User: The target is a thiol reductase thioredoxin from unclassified Halobacteriales: MSVRLKDFYADWCGPCKTQDPILEEVEEDWEAVEFQKVNVDEQQETANEYQVRSLPTLVVENDEGVVERFIGVTQRDDIETALERASA

The starting nanobody is: QVQLVESGGGLVQAGGSLRLSCAASGITSNIVFMGWYRQAPGKERELVAGIQLSDGETYYADSVKGRFTISRDNAKNTVYLQMNSLKPEDTAVYYCAAVLETPYYLFYWGQGTQVTVSS

Computed backbone of the complex, before any changes:
């Protein structure tokens, strides 16, 4: 099962910067997951496809579709729970 | 309810200028970012120019740098886009966006104003 995490952000988004170190720590422990950063100002098509209307937004998905969606700064434990669910 | 009203669009010859304005009303929390996005036929909406309201930092698409200038009237919750040296490639619907601070940043959009640049 291919697992991906999309991190929707913008350069002017302060809370997105708070999210960054949390995702960096998760990424170190979850090397099989593809972590993708999506700048909503440069990749509007992708932001629209995922109906992103707020920042930060994280989307965890696998080959079957979206598994979990997080709005606002999201802590490691919640992210990891979604990644485990997406991997099962 | 938050409303964004754009004005200033129209038809202009290449090399000409237009000034867009966007007035925000119904504001219930701090605006953290205001900006102009555009969407040409068959293309995705893209950021043209924006301003972060905490420190006045501005952001421009490479295609408009040196030609377009964003500014804000803080007293009126209004942003302006001065568009100089217009090219046919600038033809698009221009949308104003405002991002309000809530538990997370939430985007609000205007209805858009058409800019048409003829050669």
């Amino acid at each position: 099962m291919s697992v991906r995490l999309k991190d929707f952000y913008a350069d002017w988004c302060g809370p997105c910067k708070t999210q960054d170190p949390i995702l960096e720590e998760v990424e170190e422990d979850w090397e099989a997951v593809e972590f993708q950063k999506v700048n909503v100002d440069e990749q509007q098509e992708t932001a629209n496809e995922y109906q992103v209307r707020s920042l930060p937004t994280l989307v965890v998905e696998n080959d079957e579709g979206v598994v979990e969606r997080f709005i606002g700064v999201t802590q490691r434990d919640d992210i990891e729970t979604a990644l485990e669910r997406a991997s099962a | 309810q938050v409303q964004l009203v754009e004005s200033g669009g129209g038809l202009v010859q290449a090399g000409g200028s237009l000034r867009l304005s966007c007035a925000a009303s119904g504001i219930t929390s701090n605006i953290v970012f205001m900006g102009w996005y555009r969407q040409a036929p068959g293309k995705e909406r893209e950021l043209v120019a924006g301003i972060q309201l905490s420190d006045g930092e501005t952001y421009y698409a490479d295609s408009v740098k040196g030609r377009f200038t964003i500014s804000r009237d803080n007293a009126k919750n209004t942003v302006y886009l001065q568009m100089n040296s217009l090219k046919p490639e600038d033809t698009a619907v221009y949308y104003c966006a405002a991002v309000l601070e809530t538990p997370y940043y939430l985007f609000y959009w205007g209805q858009g104003t058409q800019v048409t640049v003829s050669s």

Where do they meet?

Expert: The site spans the target's Trp12, Cys13 and Pro15, its stretch from Arg53 to Leu55, and Ile71. The nanobody's CDR loops gather around Trp12, with CDR3 also making backbone hydrogen bonds to the target's Arg53 and Leu55. Framework residues meet the target's Asp41, Gln44 and Glu45. Numbering runs sequentially along each chain, without an antibody scheme.

All structures and effects here are predictions, and none rests on measurement. Each mutant is compared with the parent sequence, meaning the best design so far.

User: What does Q52E do in CDR2?

Expert: Computed binding goes up. The binder's Gln52 only grazes the target's Trp12, whereas the similarly sized, negatively charged Glu52 packs against it. That closer fit may explain the gain, and Glu52 joins the parent sequence.

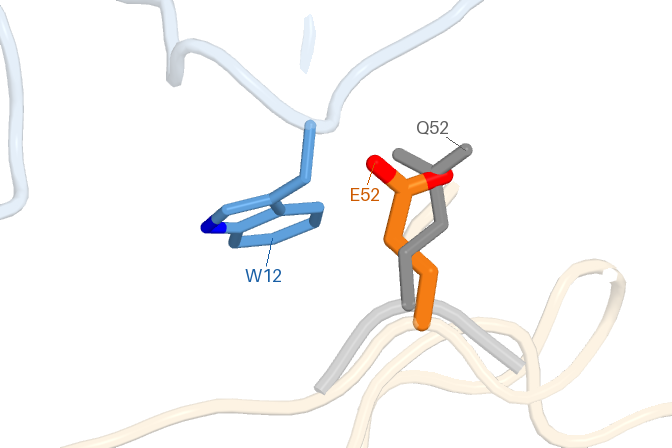
Q52E beside the target's Trp12, with the old side chain gray, the new one orange and target residues blue. Throughout, dashed lines are the polar contacts of just the one model drawn; some don't hold up in repeat predictions, and the text doesn't count them.

User: And Y59F, also in CDR2?

Expert: It is predicted to impair binding. The ring still lies against the target's Trp12, but the binder's Glu52 loses its contact there. The tyrosine hydroxyl may help organize this cluster, so Tyr59 stays.

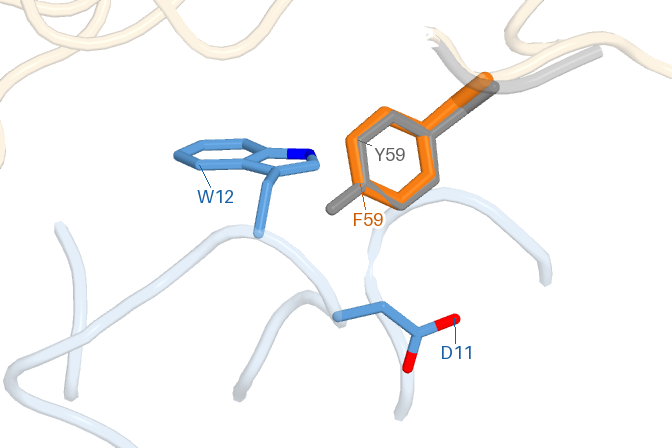
Y59F with the target's Asp11 and Trp12.

User: What about F33Y in CDR1?

Expert: Computed binding is about the same. Either ring rests on the target's Trp12. The binder's Tyr37 and Arg45 gain contacts with the target's Gln44, while the binder's Glu44 loses a hydrogen bond to the target's Glu45 backbone. The edit is not kept.

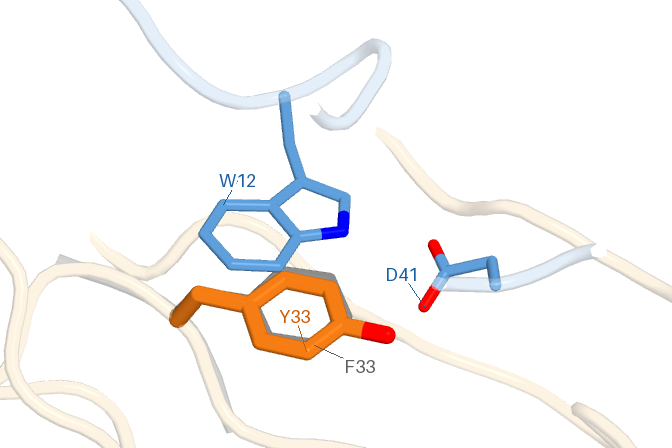
F33Y with the target's Trp12 and Asp41.

User: How does Y105F fare in CDR3?

Expert: Computed binding goes down sharply. The binder's Tyr105 nestles against the target's Trp12, Cys13, Pro15 and Leu55, and hydrogen-bonds to Leu55 backbone to backbone. Without the hydroxyl, no reliable pose emerges, so the precise cause is unclear.

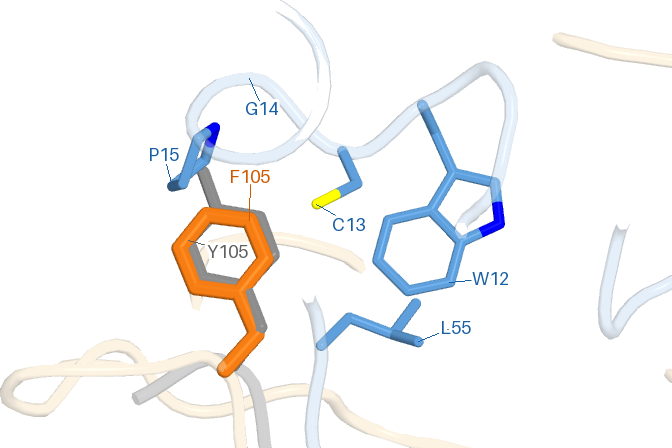
Y105F with the target's Trp12, Cys13, Gly14, Pro15 and Leu55.

User: And Y105D?

Expert: This is predicted to impair binding severely, and the mutant cannot be placed with confidence. A short, charged aspartate is probably a poor substitute for a broad ring against this largely nonpolar patch. Tyr105 remains.

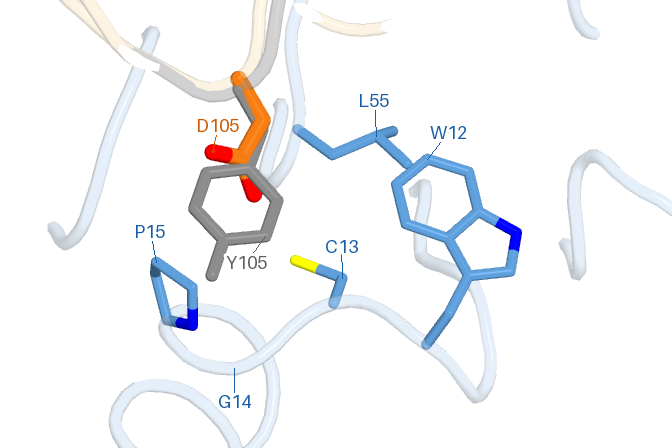
Y105D with the target's Trp12, Cys13, Gly14, Pro15 and Leu55.

User: What happens with N30S in CDR1?

Expert: Computed binding hardly changes. Neither asparagine nor the smaller serine makes lasting contact with the target, and the parent sequence keeps Asn30.

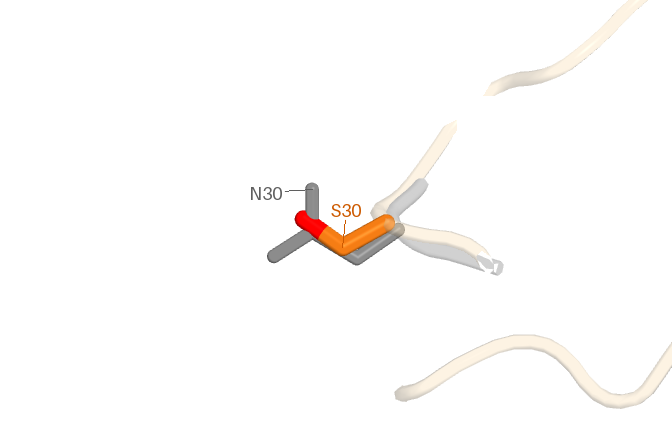
N30S, with no target residue near enough to draw.

User: What about V99I in CDR3?

Expert: It is predicted to impair binding greatly. The binder's Val99 sits against the target's Trp12, and with isoleucine the complex has no dependable pose. One extra carbon may overcrowd the space around the tryptophan, so valine stays.

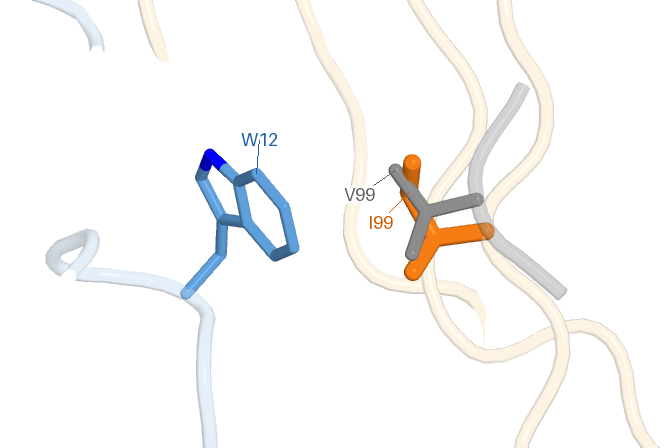
V99I with the target's Trp12.

User: And G56D in CDR2?

Expert: Computed binding holds roughly level. The edit adds a negative charge where neither residue steadily touches the target, and it is not carried forward.

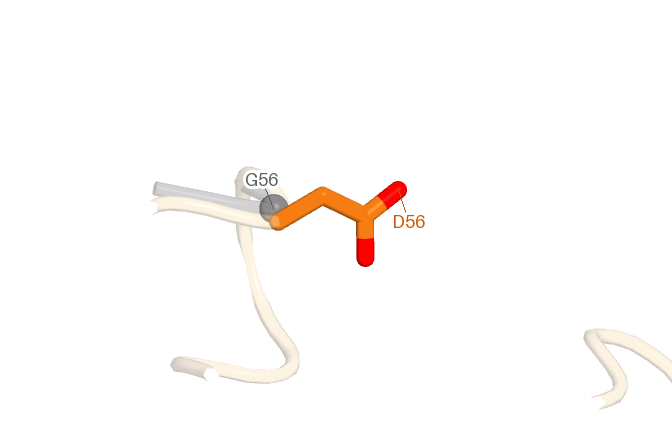
G56D, with no target residue close enough to show.

User: What does Y104H do in CDR3?

Expert: It is predicted to improve binding. Like tyrosine, His104 lies against the target's Ile71 and Gly72, and it adds a backbone-to-backbone hydrogen bond with the target's Leu55. The smaller ring may let the loop settle closer. The binder's Tyr37 also reaches the target's Gln44, while the binder's Glu44 loses its hydrogen bond to the target's Glu45. The parent sequence now carries Glu52 and His104.

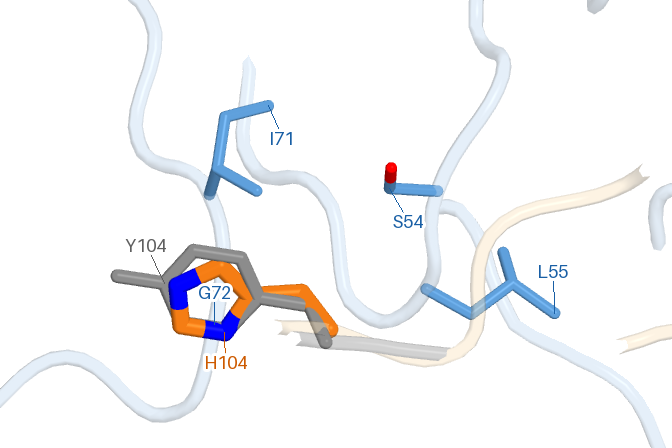
Y104H with the target's Ser54, Leu55, Ile71 and Gly72.

User: How about F107I, further along that loop?

Expert: Computed binding goes down. The binder's Phe107 bridges the target's Trp12 and Leu55. Isoleucine keeps Leu55 and the backbone hydrogen bond to the target's Arg53, and now leans on that arginine, but misses Trp12. The binder's His104 also loses its hydrogen bond. The branched side chain seems unable to span the same surface, and Phe107 stays.

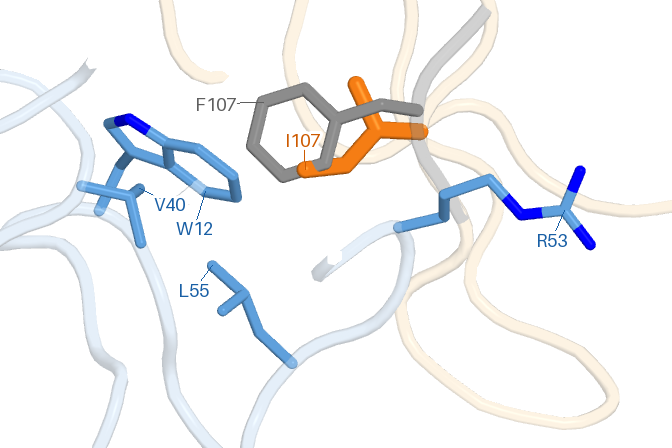
F107I with the target's Trp12, Val40, Arg53 and Leu55.

User: And P103G in CDR3?

Expert: Computed binding is essentially unchanged, so Pro103 stays. Neither residue holds a contact with the target. The neighbouring His104 does lose touch with the target's Gly72 and its hydrogen bond to the target's Leu55, which suggests that this bond alone does not explain histidine's advantage.

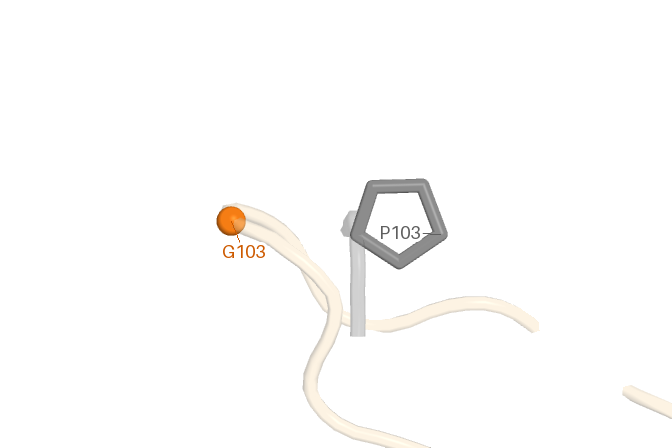
P103G, with no target residue within drawing range.

User: What does Y105F do with His104 present?

Expert: Computed binding again goes down steeply. This time there is a pose to read: Phe105 keeps the target's Cys13, Pro15 and Leu55, including the backbone bond, but loses Trp12. The binder's His104 shifts from the target's Gly72 toward its Ser54 and loses its hydrogen bond. The hydroxyl may help seat the ring and loop, so Tyr105 is retained.

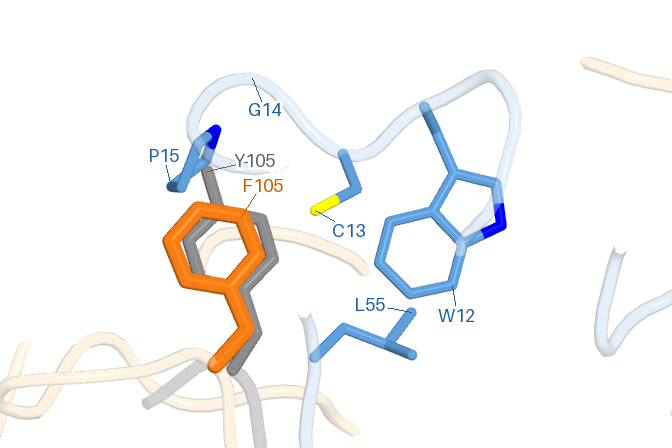
Y105F with the target's Trp12, Cys13, Gly14, Pro15 and Leu55.

User: What about H104V?

Expert: This mutant is predicted to impair binding. Valine touches the target's Ser54 and Ile71 but gives up Gly72 and the bond to Leu55, and the binder's Leu106 leaves the target's Arg53. A compact ring appears to suit this spot better than a branched side chain. His104 stays.

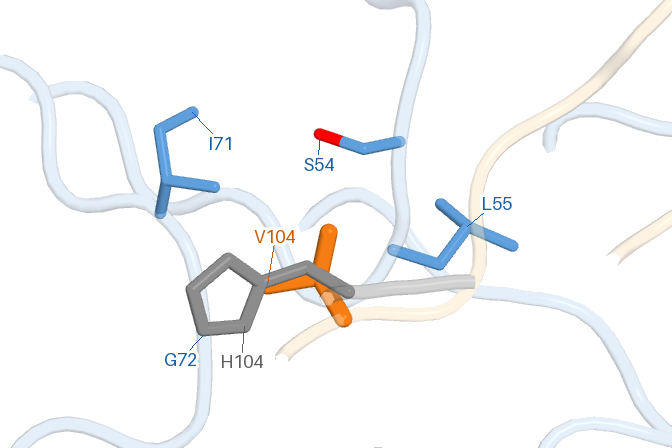
H104V with the target's Ser54, Leu55, Ile71 and Gly72.

User: And F107L?

Expert: Computed binding goes down by a wide margin. Leucine keeps the target's Trp12 and the backbone bond to Arg53, but both it and the binder's Tyr105 stop packing against the target's Leu55. Isoleucine and leucine each cover only one side of what phenylalanine spans, which argues for keeping the ring.

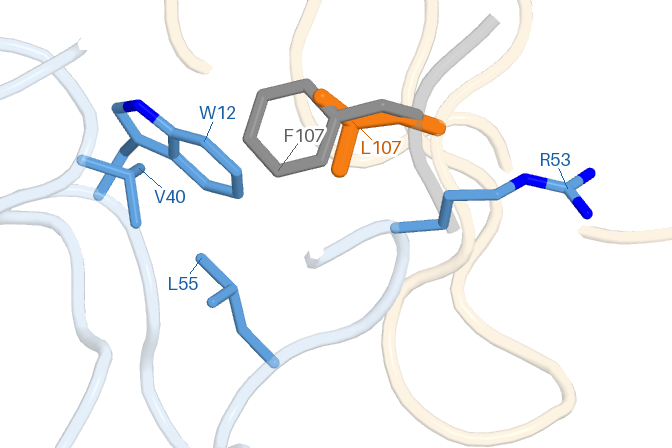
F107L with the target's Trp12, Val40, Arg53 and Leu55.

User: What follows from S54A in the binder's CDR2?

Expert: Computed binding barely moves. Neither serine nor alanine engages the target steadily, and the binder's Tyr37 lets go of the target's Gln44 at no evident cost. The parent sequence is unchanged.

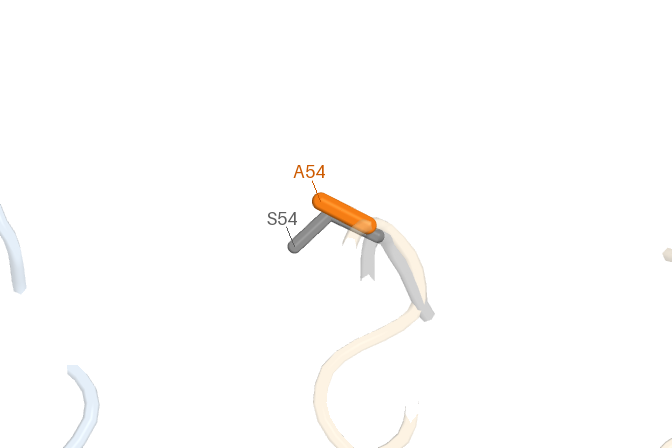
S54A, with no target residue near enough to appear.

User: How does Y105V fare?

Expert: It is predicted to impair binding heavily. Valine loses the tyrosine's contacts and merely brushes the target's Arg53. The pose shifts, bringing the binder's Leu106 and Phe107 onto the target's Val40 and pulling the binder's Glu52 off the target's Trp12. Tyr105 seems to anchor the whole arrangement, and it stays.

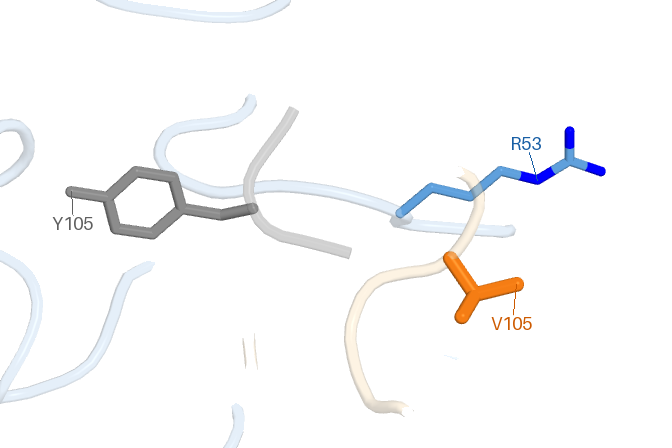
Y105V near the target's Arg53, with the old binder laid onto the new pose.

User: What about F33Y on the current parent sequence?

Expert: Computed binding goes up. Tyr33 rests against the target's Trp12 just as phenylalanine does, so the contacts do not explain the gain. The same edit is neutral before His104 enters, suggesting that its effect depends on the rest of the binder. Tyr33 joins the parent sequence.

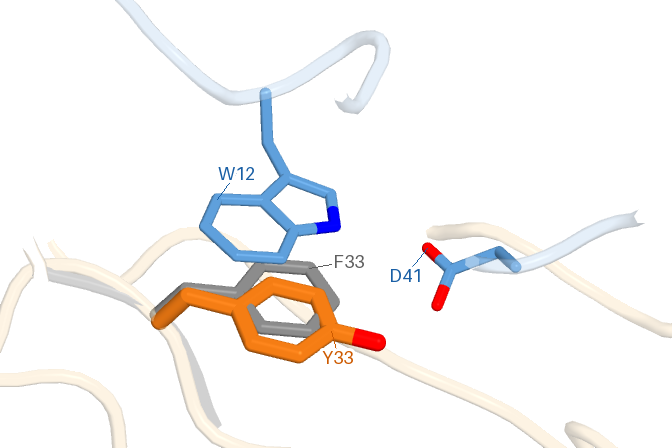
F33Y with the target's Trp12 and Asp41.

User: And E52N?

Expert: Computed binding goes down markedly. Asparagine scarcely reaches the target's Trp12, and the binder's His104 loses its bond to the target's Leu55. Glutamine has glutamate's length yet also makes only a glancing contact, so the charge may matter as well as the reach. Glu52 remains.

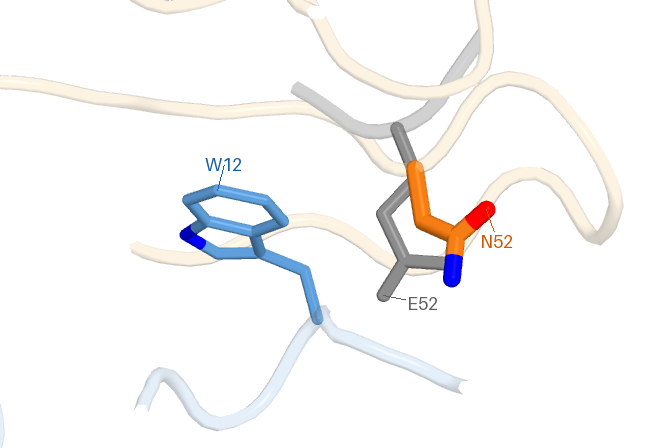
E52N with the target's Trp12.

User: What does Y59I do?

Expert: It is predicted to impair binding strongly. Isoleucine leaves the target's Trp12 and only skims Asp41, while the binder's His104 loses the target's Gly72 and its bond to Leu55. Since phenylalanine also falls short here, both the ring and the hydroxyl probably contribute. Tyr59 is kept.

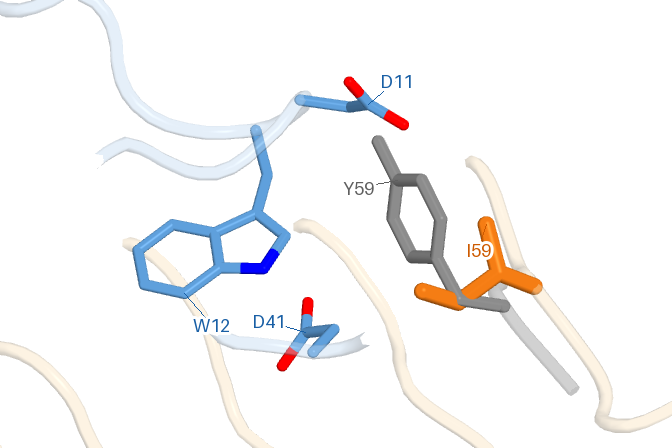
Y59I with the target's Asp11, Trp12 and Asp41.

User: Which design comes out best overall?

Expert: The one combining F33Y, Q52E and Y104H. Its computed binding is far above the starting nanobody's, and its interface is predicted with confidence.

Its sequence is: QVQLVESGGGLVQAGGSLRLSCAASGITSNIVYMGWYRQAPGKERELVAGIELSDGETYYADSVKGRFTISRDNAKNTVYLQMNSLKPEDTAVYYCAAVLETPHYLFYWGQGTQVTVSS

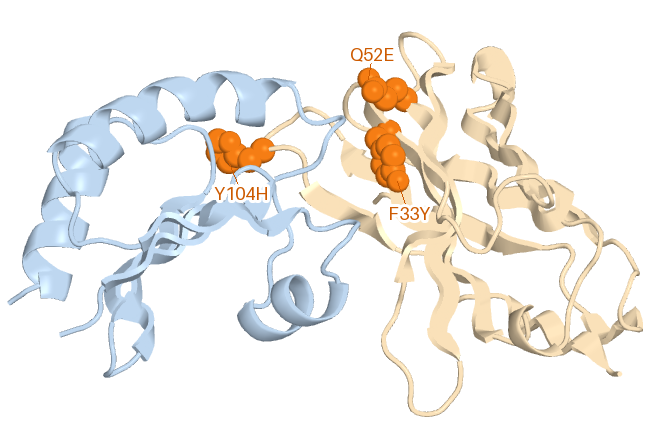
The final complex, with the target pale blue, the binder pale orange and side chains that differ from the start as orange spheres.

User: What does this target want from a binder?

Expert: The predictions favor a close-fitting cradle around the target's Trp12. On the binder, that means tyrosines at 33 and 59, glutamate at 52 and a small valine at 99. In CDR3 they favor Tyr105, hydroxyl included, against the target's Trp12, Cys13, Pro15 and Leu55, and Phe107 bridging Trp12 and Leu55. Those two binder residues also pair their backbones with the target's Leu55 and Arg53, while a compact histidine at 104 suits the target's Ile71 and Gly72.

The framework supplies further contacts with the target's Asp41, Gln44 and Glu45, though no edit tests those binder positions directly. The edits at binder positions 30, 54, 56 and 103 make little predicted difference. The predictions argue against replacing the rings at 59, 104, 105 or 107 with aliphatic side chains, removing the hydroxyl at 59 or 105, putting aspartate at 105, enlarging Val99, or exchanging Glu52 for a neutral amide.